# Mutating a minibinder against a dihydroorotate dehydrogenase B FAD-binding domain

The starting design is a 68-residue minibinder with four helices. It sits on the FAD-binding FR-type domain of the dihydroorotate dehydrogenase B (NAD(+)) electron transfer subunit homolog from Thermotoga maritima.

Target: GGTALNEIVKKVKIAEDVFDFWIHSPSVSKEARPGQFVVIRLHEKGERIPLTVADTKPEEGLFRMVVKVVGKTTHELSLKKEGDTILDVVGPLGNPSEI

Starting design: SKKMEEASKKILKRHLKGATPEERKIIIAFFAGKLPEYYEDLEKKEPKVYEKIKAIIDEIFDAQLALQ

This is the structural model for those sequences.
Amino acid sequence: GGTALNEIVKKVKIAEDVFDFWIHSPSVSKEARPGQFVVIRLHEKGERIPLTVADTKPEEGLFRMVVKVVGKTTHELSLKKEGDTILDVVGPLGNPSEI
Amino acid sequence: SKKMEEASKKILKRHLKGATPEERKIIIAFFAGKLPEYYEDLEKKEPKVYEKIKAIIDEIFDAQLALQ
Repeated sequence: GGTALNEIVKKVKIAEDVFDFWIHSPSVSKEARPGQFVVIRLHEKGERIPLTVADTKPEEGLFRMVVKVVGKTTHELSLKKEGDTILDVVGPLGNPSEI
Repeated sequence: SKKMEEASKKILKRHLKGATPEERKIIIAFFAGKLPEYYEDLEKKEPKVYEKIKAIIDEIFDAQLALQ
């Protein structure tokens, strides 16, 4: 029962090669600021890629990624469906005031 | 978390010490959140810088997973 960690809760195709994802990750949703990014891995042998956090809903444990298909891993992500999970989501990263 | 942020900052600083001044500018801009969505394109355009950023990403990723 309930929403799984790193589950794709909502997926909307917003252009031919652009997808809007809402991901269940309570920690990222609470810690991320707009403009920071996460690093994801879709499966154990997958490449680790960075993706911008476009929005958050911390009370729902959700964060938003708007993904343009530009290579193998973003293409693979674009084929996933609502209810699928992403193996690993790490972040947030990308805060110049703290570097 | 604070522990994760400290670990990630330490990793980034170590890799920056080994980079040229020009590489440091690109790496700092990347980890400040500039242009992460173009990472897969970077492999083609700037393969040496891509490999340095990938090494940092891989190390930060593994360190944060170990802390979870």

Binder helix 4 lies across target strand residues V39, R41, D88 and V90 and forms salt bridges with target R48. The binder loop carrying P36 and E37 meets target F37, P50 and T52, while helix 3 reaches the start of a target helix at K72. All structures and binding effects here are computed, and confirming them would take experiments.

## Candidate 1: F61->H

Note on F61->H: predicted binding goes down. In helix 4, F61 rests against target V39, R41, R48, D88 and V90. Histidine adds a hydrogen bond to R48 but loses V39, suggesting that a smaller, more polar ring covers this patch less well.

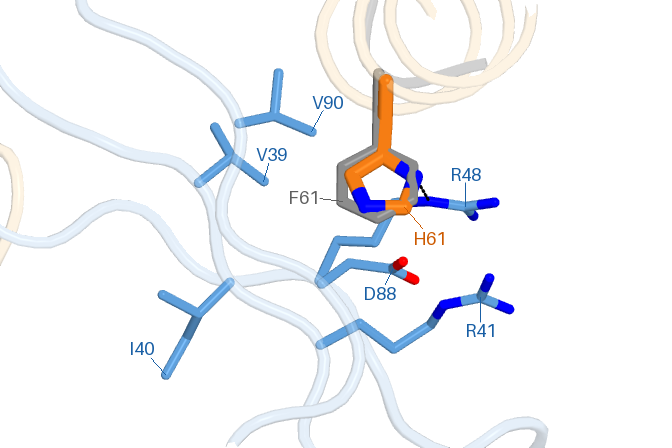
F61->H near target V39, R41, R48 and V90, with the old side chain gray, the new one orange and target residues blue. In every panel, a dashed line is a polar contact in that particular model; the text follows the consensus of the predictions, so the two can differ.

## Candidate 2: A32->S, E40->M, K54->N

Introduced into the best design so far, A32->S, E40->M and K54->N produce no net change in predicted binding. M40 gives up the glutamate's hydrogen bonds to target G71 through T74 and lies against target I49 and P50. S32 trades target P96 for a backbone hydrogen bond with N95, and N54 reaches target R48. The binder also shifts, so new contacts may offset the losses.

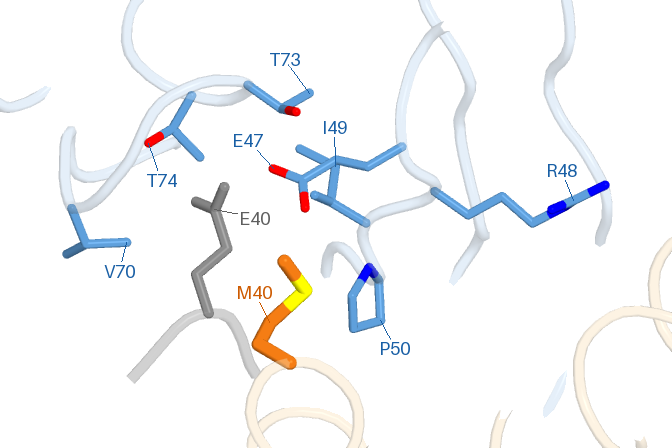
E40->M beside target I49, P50, V70, T73 and T74.

## Candidate 3: G33->M, I57->V, L65->K

Entry for the G33->M, I57->V, L65->K variant. Predicted verdict: equivalent binder. In helix 4, K65 adds a salt bridge to target D88, while the shorter V57 keeps target V39 but loses P50. Loop residue M33 finds no lasting partner. The effects may cancel, or each may be small.

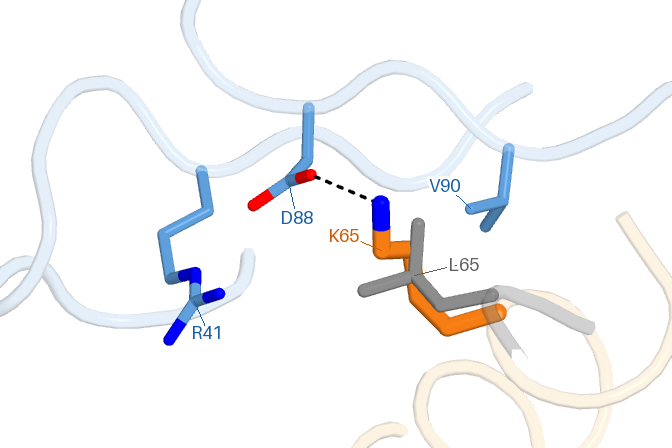
L65->K beside target R41, D88 and V90.

## Candidate 4: P36->V, F61->H

For predicted binding, P36->V with F61->H is detrimental. In the binder loop, V36 keeps target F37 and P50 and adds L51, while H61 loses target V39 and R41. Histidine is the likelier cause, since it was unfavorable alone.

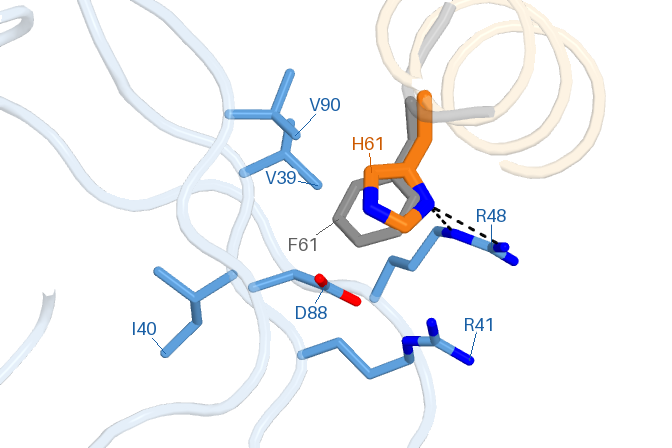
F61->H among target V39, R41, R48, D88 and V90.

## Candidate 5: E5->H, D58->E, D62->E

Note on E5->H, D58->E and D62->E: computed binding stays put. H5 removes a negative charge near target E98. E58 loses the salt bridge to target R48 while E62 keeps its own, so one acidic partner for that arginine may suffice.

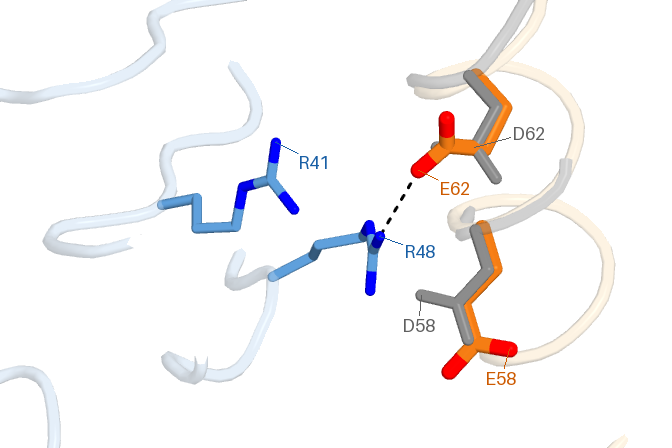
D58->E and D62->E near target R41 and R48.

## Candidate 6: Y39->E, F61->E, Q64->I

Introduced together, Y39->E, F61->E and Q64->I produce a large loss in predicted binding. Previously, Y39 covered target I49 and P50, F61 the patch around target V39, and Q64 target V90. The mutant cannot be placed reliably, so its contacts are unknown. Replacing aromatic rings with charges on largely nonpolar surfaces is plausibly costly, but no mutation is isolated.

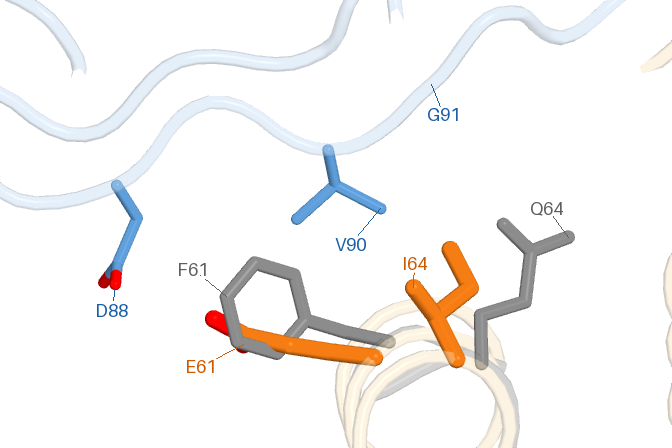
F61->E and Q64->I near target D88, V90 and G91, with the old binder overlaid on the new pose.

## Candidate 7: F61->V, D62->Q

Entry for the F61->V, D62->Q variant. Predicted verdict: impaired binder. V61 no longer reaches target R41 or D88, and neutral Q62 gives up the salt bridge to target R48. Either reduced bulk or lost charge could be responsible.

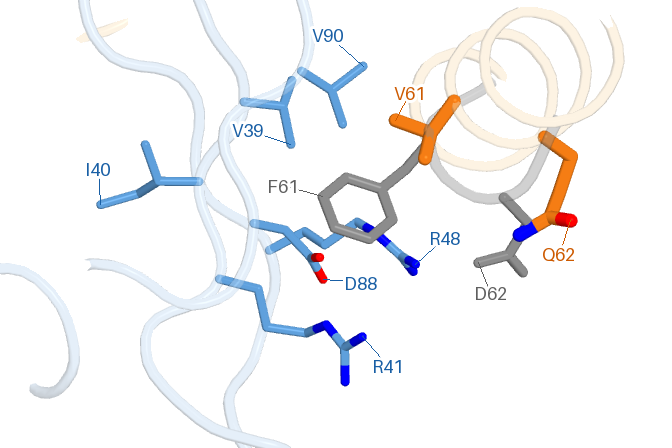
F61->V and D62->Q near target V39, R41, R48, D88 and V90.

## Candidate 8: Q64->Y

For modelled binding, Q64->Y is neutral. The helix 4 tyrosine stays against target V90 but drops the hydrogen bond to the target G91 backbone, which suggests that bond is dispensable.

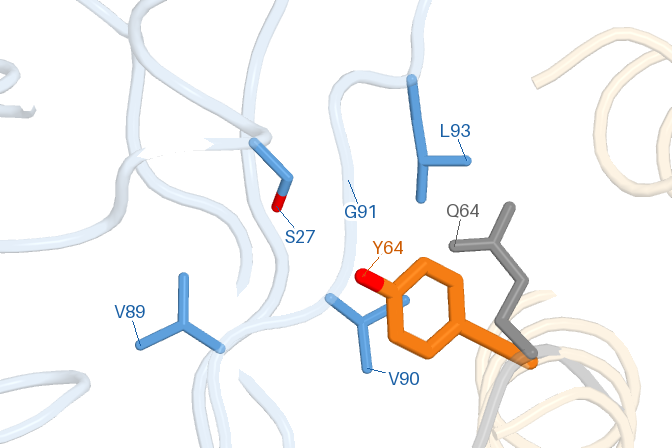
Q64->Y beside target V90, G91 and L93.

## Candidate 9: E6->L, P36->Q, Q64->Y

Note on E6->L, P36->Q and Q64->Y: predicted binding holds level. Binder position 6 stays off the target, and Q36 touches target F37 and P50 as proline did. Y64 this time retains the bond to target G91, leaving these sites much as they were.

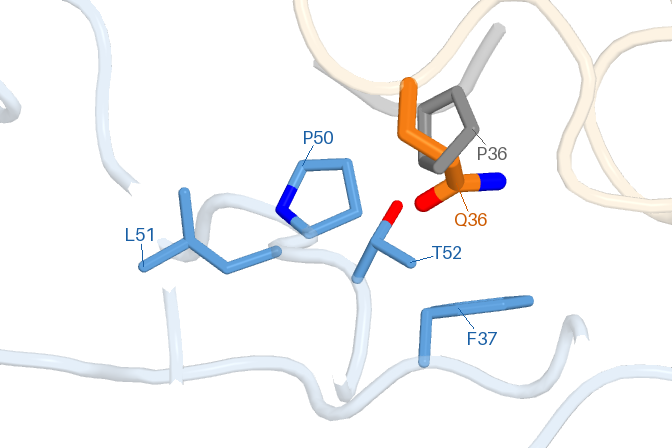
P36->Q beside target F37, P50, L51 and T52.

## Candidate 10: K3->R, K9->R, Q64->L

Introduced into the best design so far, still the starting one, K3->R, K9->R and Q64->L produce a large gain in predicted binding. In helix 1, R3 has no lasting contact and R9 only grazes target E98, like the lysines before them. L64 keeps target V90 and loses the G91 hydrogen bond, while binder E40 settles against target T74.

Leucine favors helices and may suit nonpolar V90 better than glutamine or tyrosine. It is not tested alone, however, and the contacts do not explain so large a gain. All three mutations carry forward.

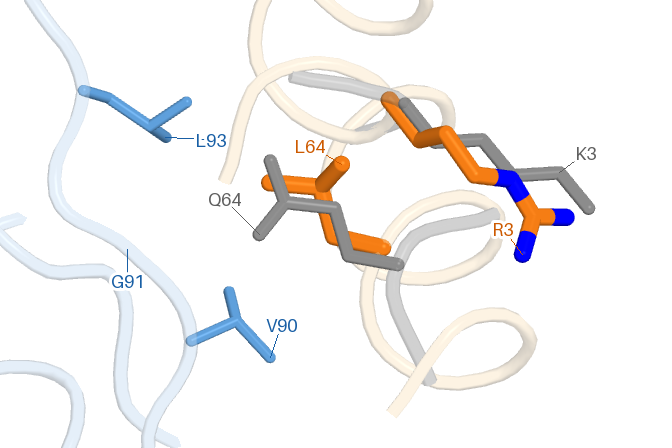
Q64->L and K3->R, with target V90, G91 and L93.

## Candidate 11: F30->D, E40->I

Entry for the F30->D, E40->I variant. Computed verdict: equivalent binder. D30 in helix 2 loses target P50. I40 keeps only target V70, shedding the hydrogen bonds to G71 through T74. Glutamate normally suits the exposed backbone amides at the start of a helix, so the contacts leave this tolerance unexplained.

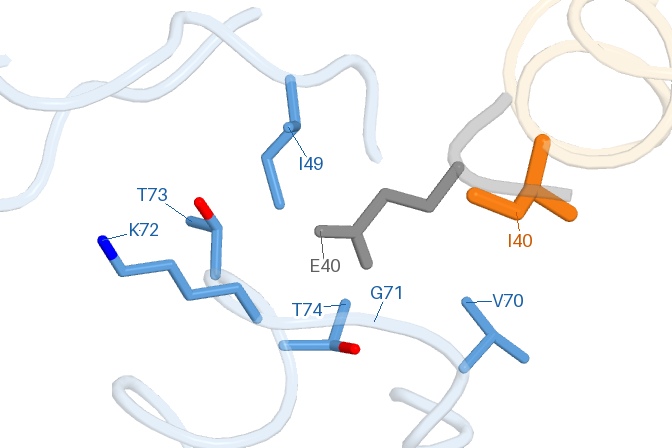
E40->I near target I49 and V70 through T74.

## Candidate 12: P36->V

For predicted binding, P36->V is slightly beneficial. Valine retains target F37 and P50 and adds L51, so its branched side chain probably fills this nonpolar spot better. Elsewhere, binder A32 gains a backbone hydrogen bond with target N95, while binder Y39 and E40 leave target I49. V36 carries forward.

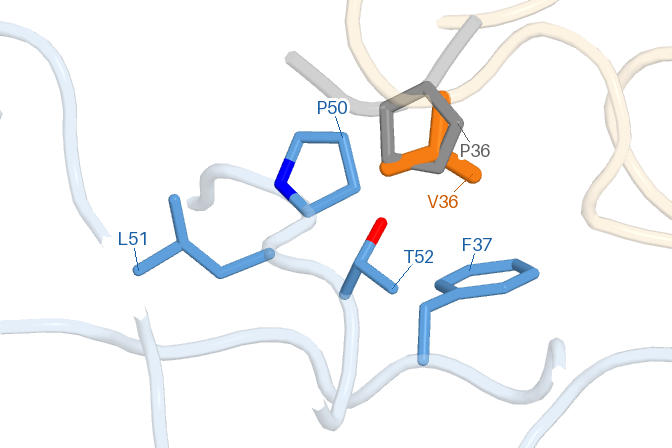
P36->V beside target F37, P50, L51 and T52.

## Candidate 13: I56->A

Note on I56->A: expected binding stays put. Neither side chain at this helix 4 position makes lasting contact with the target, which fits the result.

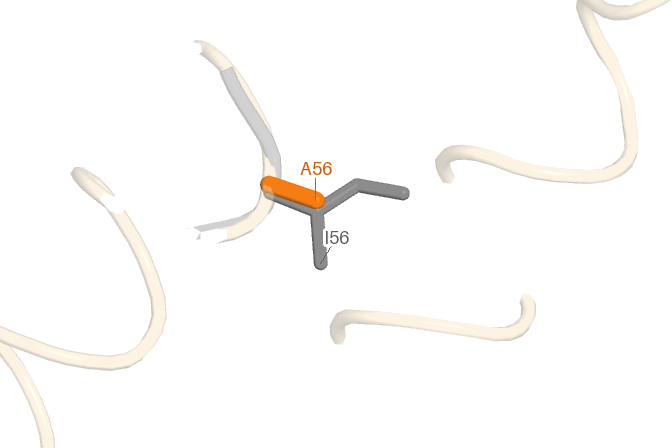
I56->A, with no target residue near enough to draw.

## Candidate 14: F31->Y

Introduced into the best design so far, F31->Y produces no net change in modelled binding. In helix 2, F31 touches target F37. Tyrosine extends to target L93 and I99 and hydrogen bonds with G94, N95 and E98. Losses elsewhere, including the salt bridge from binder D58 to target R48, may offset these additions.

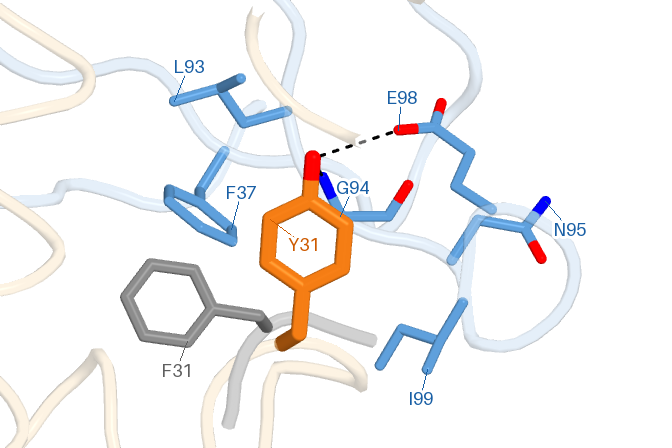
F31->Y among target F37, L93, G94, N95, E98 and I99.

## Candidate 15: K2->R, E37->N

Entry for the K2->R, E37->N variant. Predicted verdict: slightly improved binder. Loop residue E37 has no stable partner by this stage, whereas N37 touches target L51 and hydrogen bonds to T52 and the backbones of T52 and V66. A short amide that both donates and accepts hydrogen bonds plausibly suits these strands. Binder position 2 stays off the target, making N37 the likelier contributor, though it is not isolated. Both carry forward.

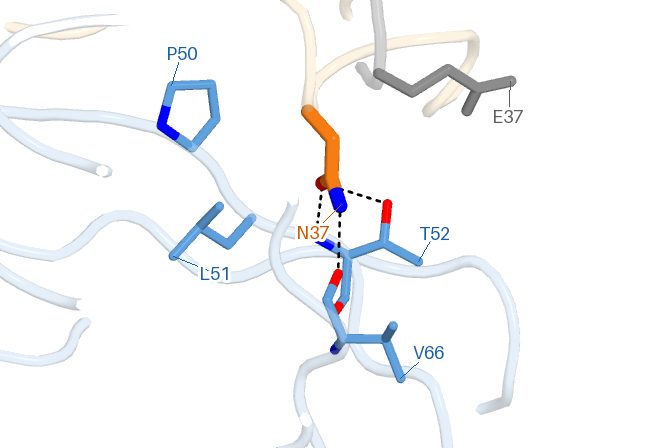
E37->N beside target P50, L51, T52 and V66.

## Candidate 16: M4->K, N37->E, E51->K

For predicted binding, the combination of M4->K, N37->E and E51->K is neutral. E37 loses the asparagine's hydrogen bonds, and binder position 51 remains out of contact. K4 gains a salt bridge to target E31 and a hydrogen bond to G91, which methionine only brushed. This may compensate, or the advantage of N37 may simply be small.

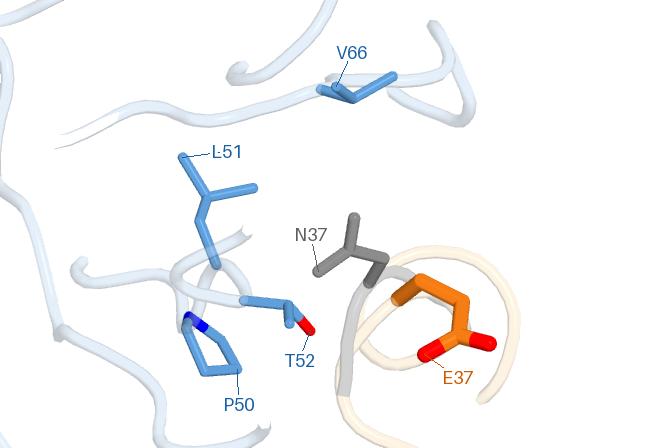
N37->E beside target P50, L51, T52 and V66.

## Candidate 17: G33->V, N37->L

Note on G33->V and N37->L: predicted binding goes down sharply. Leucine cannot make the asparagine's side-chain hydrogen bonds, and neighboring V36 loses target L51 and T52. V33 lacks even glycine's glancing contact with target G35 and F37, and may strain the loop. Since M33 and E37 were tolerated in other combinations, the contacts do not fully explain the drop.

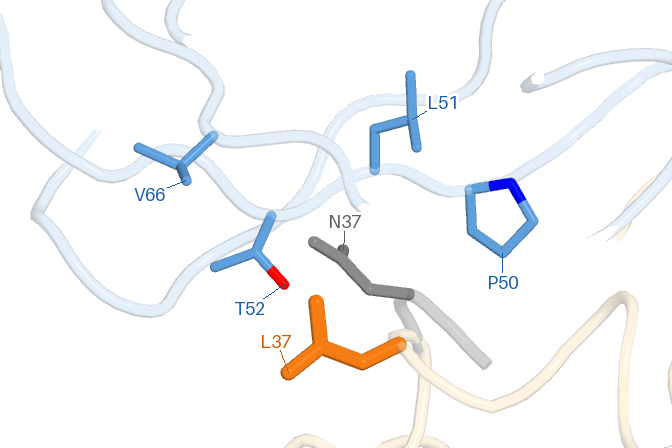
N37->L beside target P50, L51, T52 and V66.

## The final design

Candidate 15 is the best overall, with predicted binding far better than the start and a confidently modelled interface. It carries K2->R, K3->R, K9->R, P36->V, E37->N and Q64->L.

Final design: SRRMEEASRKILKRHLKGATPEERKIIIAFFAGKLVNYYEDLEKKEPKVYEKIKAIIDEIFDALLALQ

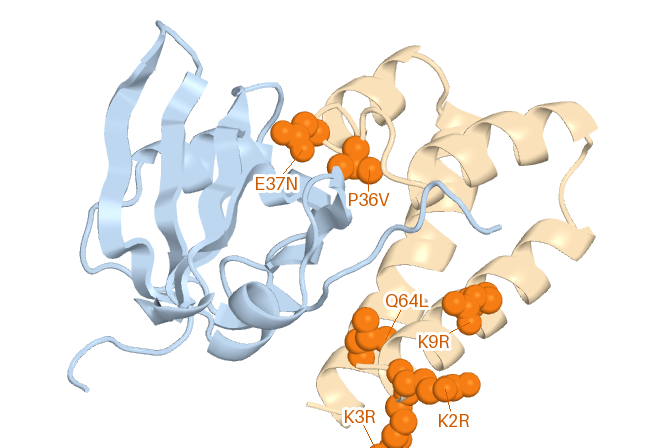
The final complex, with the target pale blue, the binder pale orange and side chains that differ from the start as orange spheres.

## What this target wants from a binder

In helix 4, the predictions favor phenylalanine at 61, spanning target V39, R41, R48, D88 and V90, with an acidic residue at 62 for target R48. Leucine at 64, against target V90 and L93, is favored as part of a set with binder R3 and R9. In the binder loop, they modestly favor valine at 36 against target F37, P50 and L51, and probably asparagine at 37 to hydrogen bond with target T52 and V66.

Binder Y39, I57 and I60 supply further nonpolar contact. E40 appears replaceable despite its hydrogen bonds, and extra contacts from Y31 bring no predicted gain. The predictions argue against histidine at 61. They also disfavor, though only as tested combinations, valine at 61 with a neutral residue at 62, glutamates at 39 and 61 with isoleucine at 64, and valine at 33 with leucine at 37.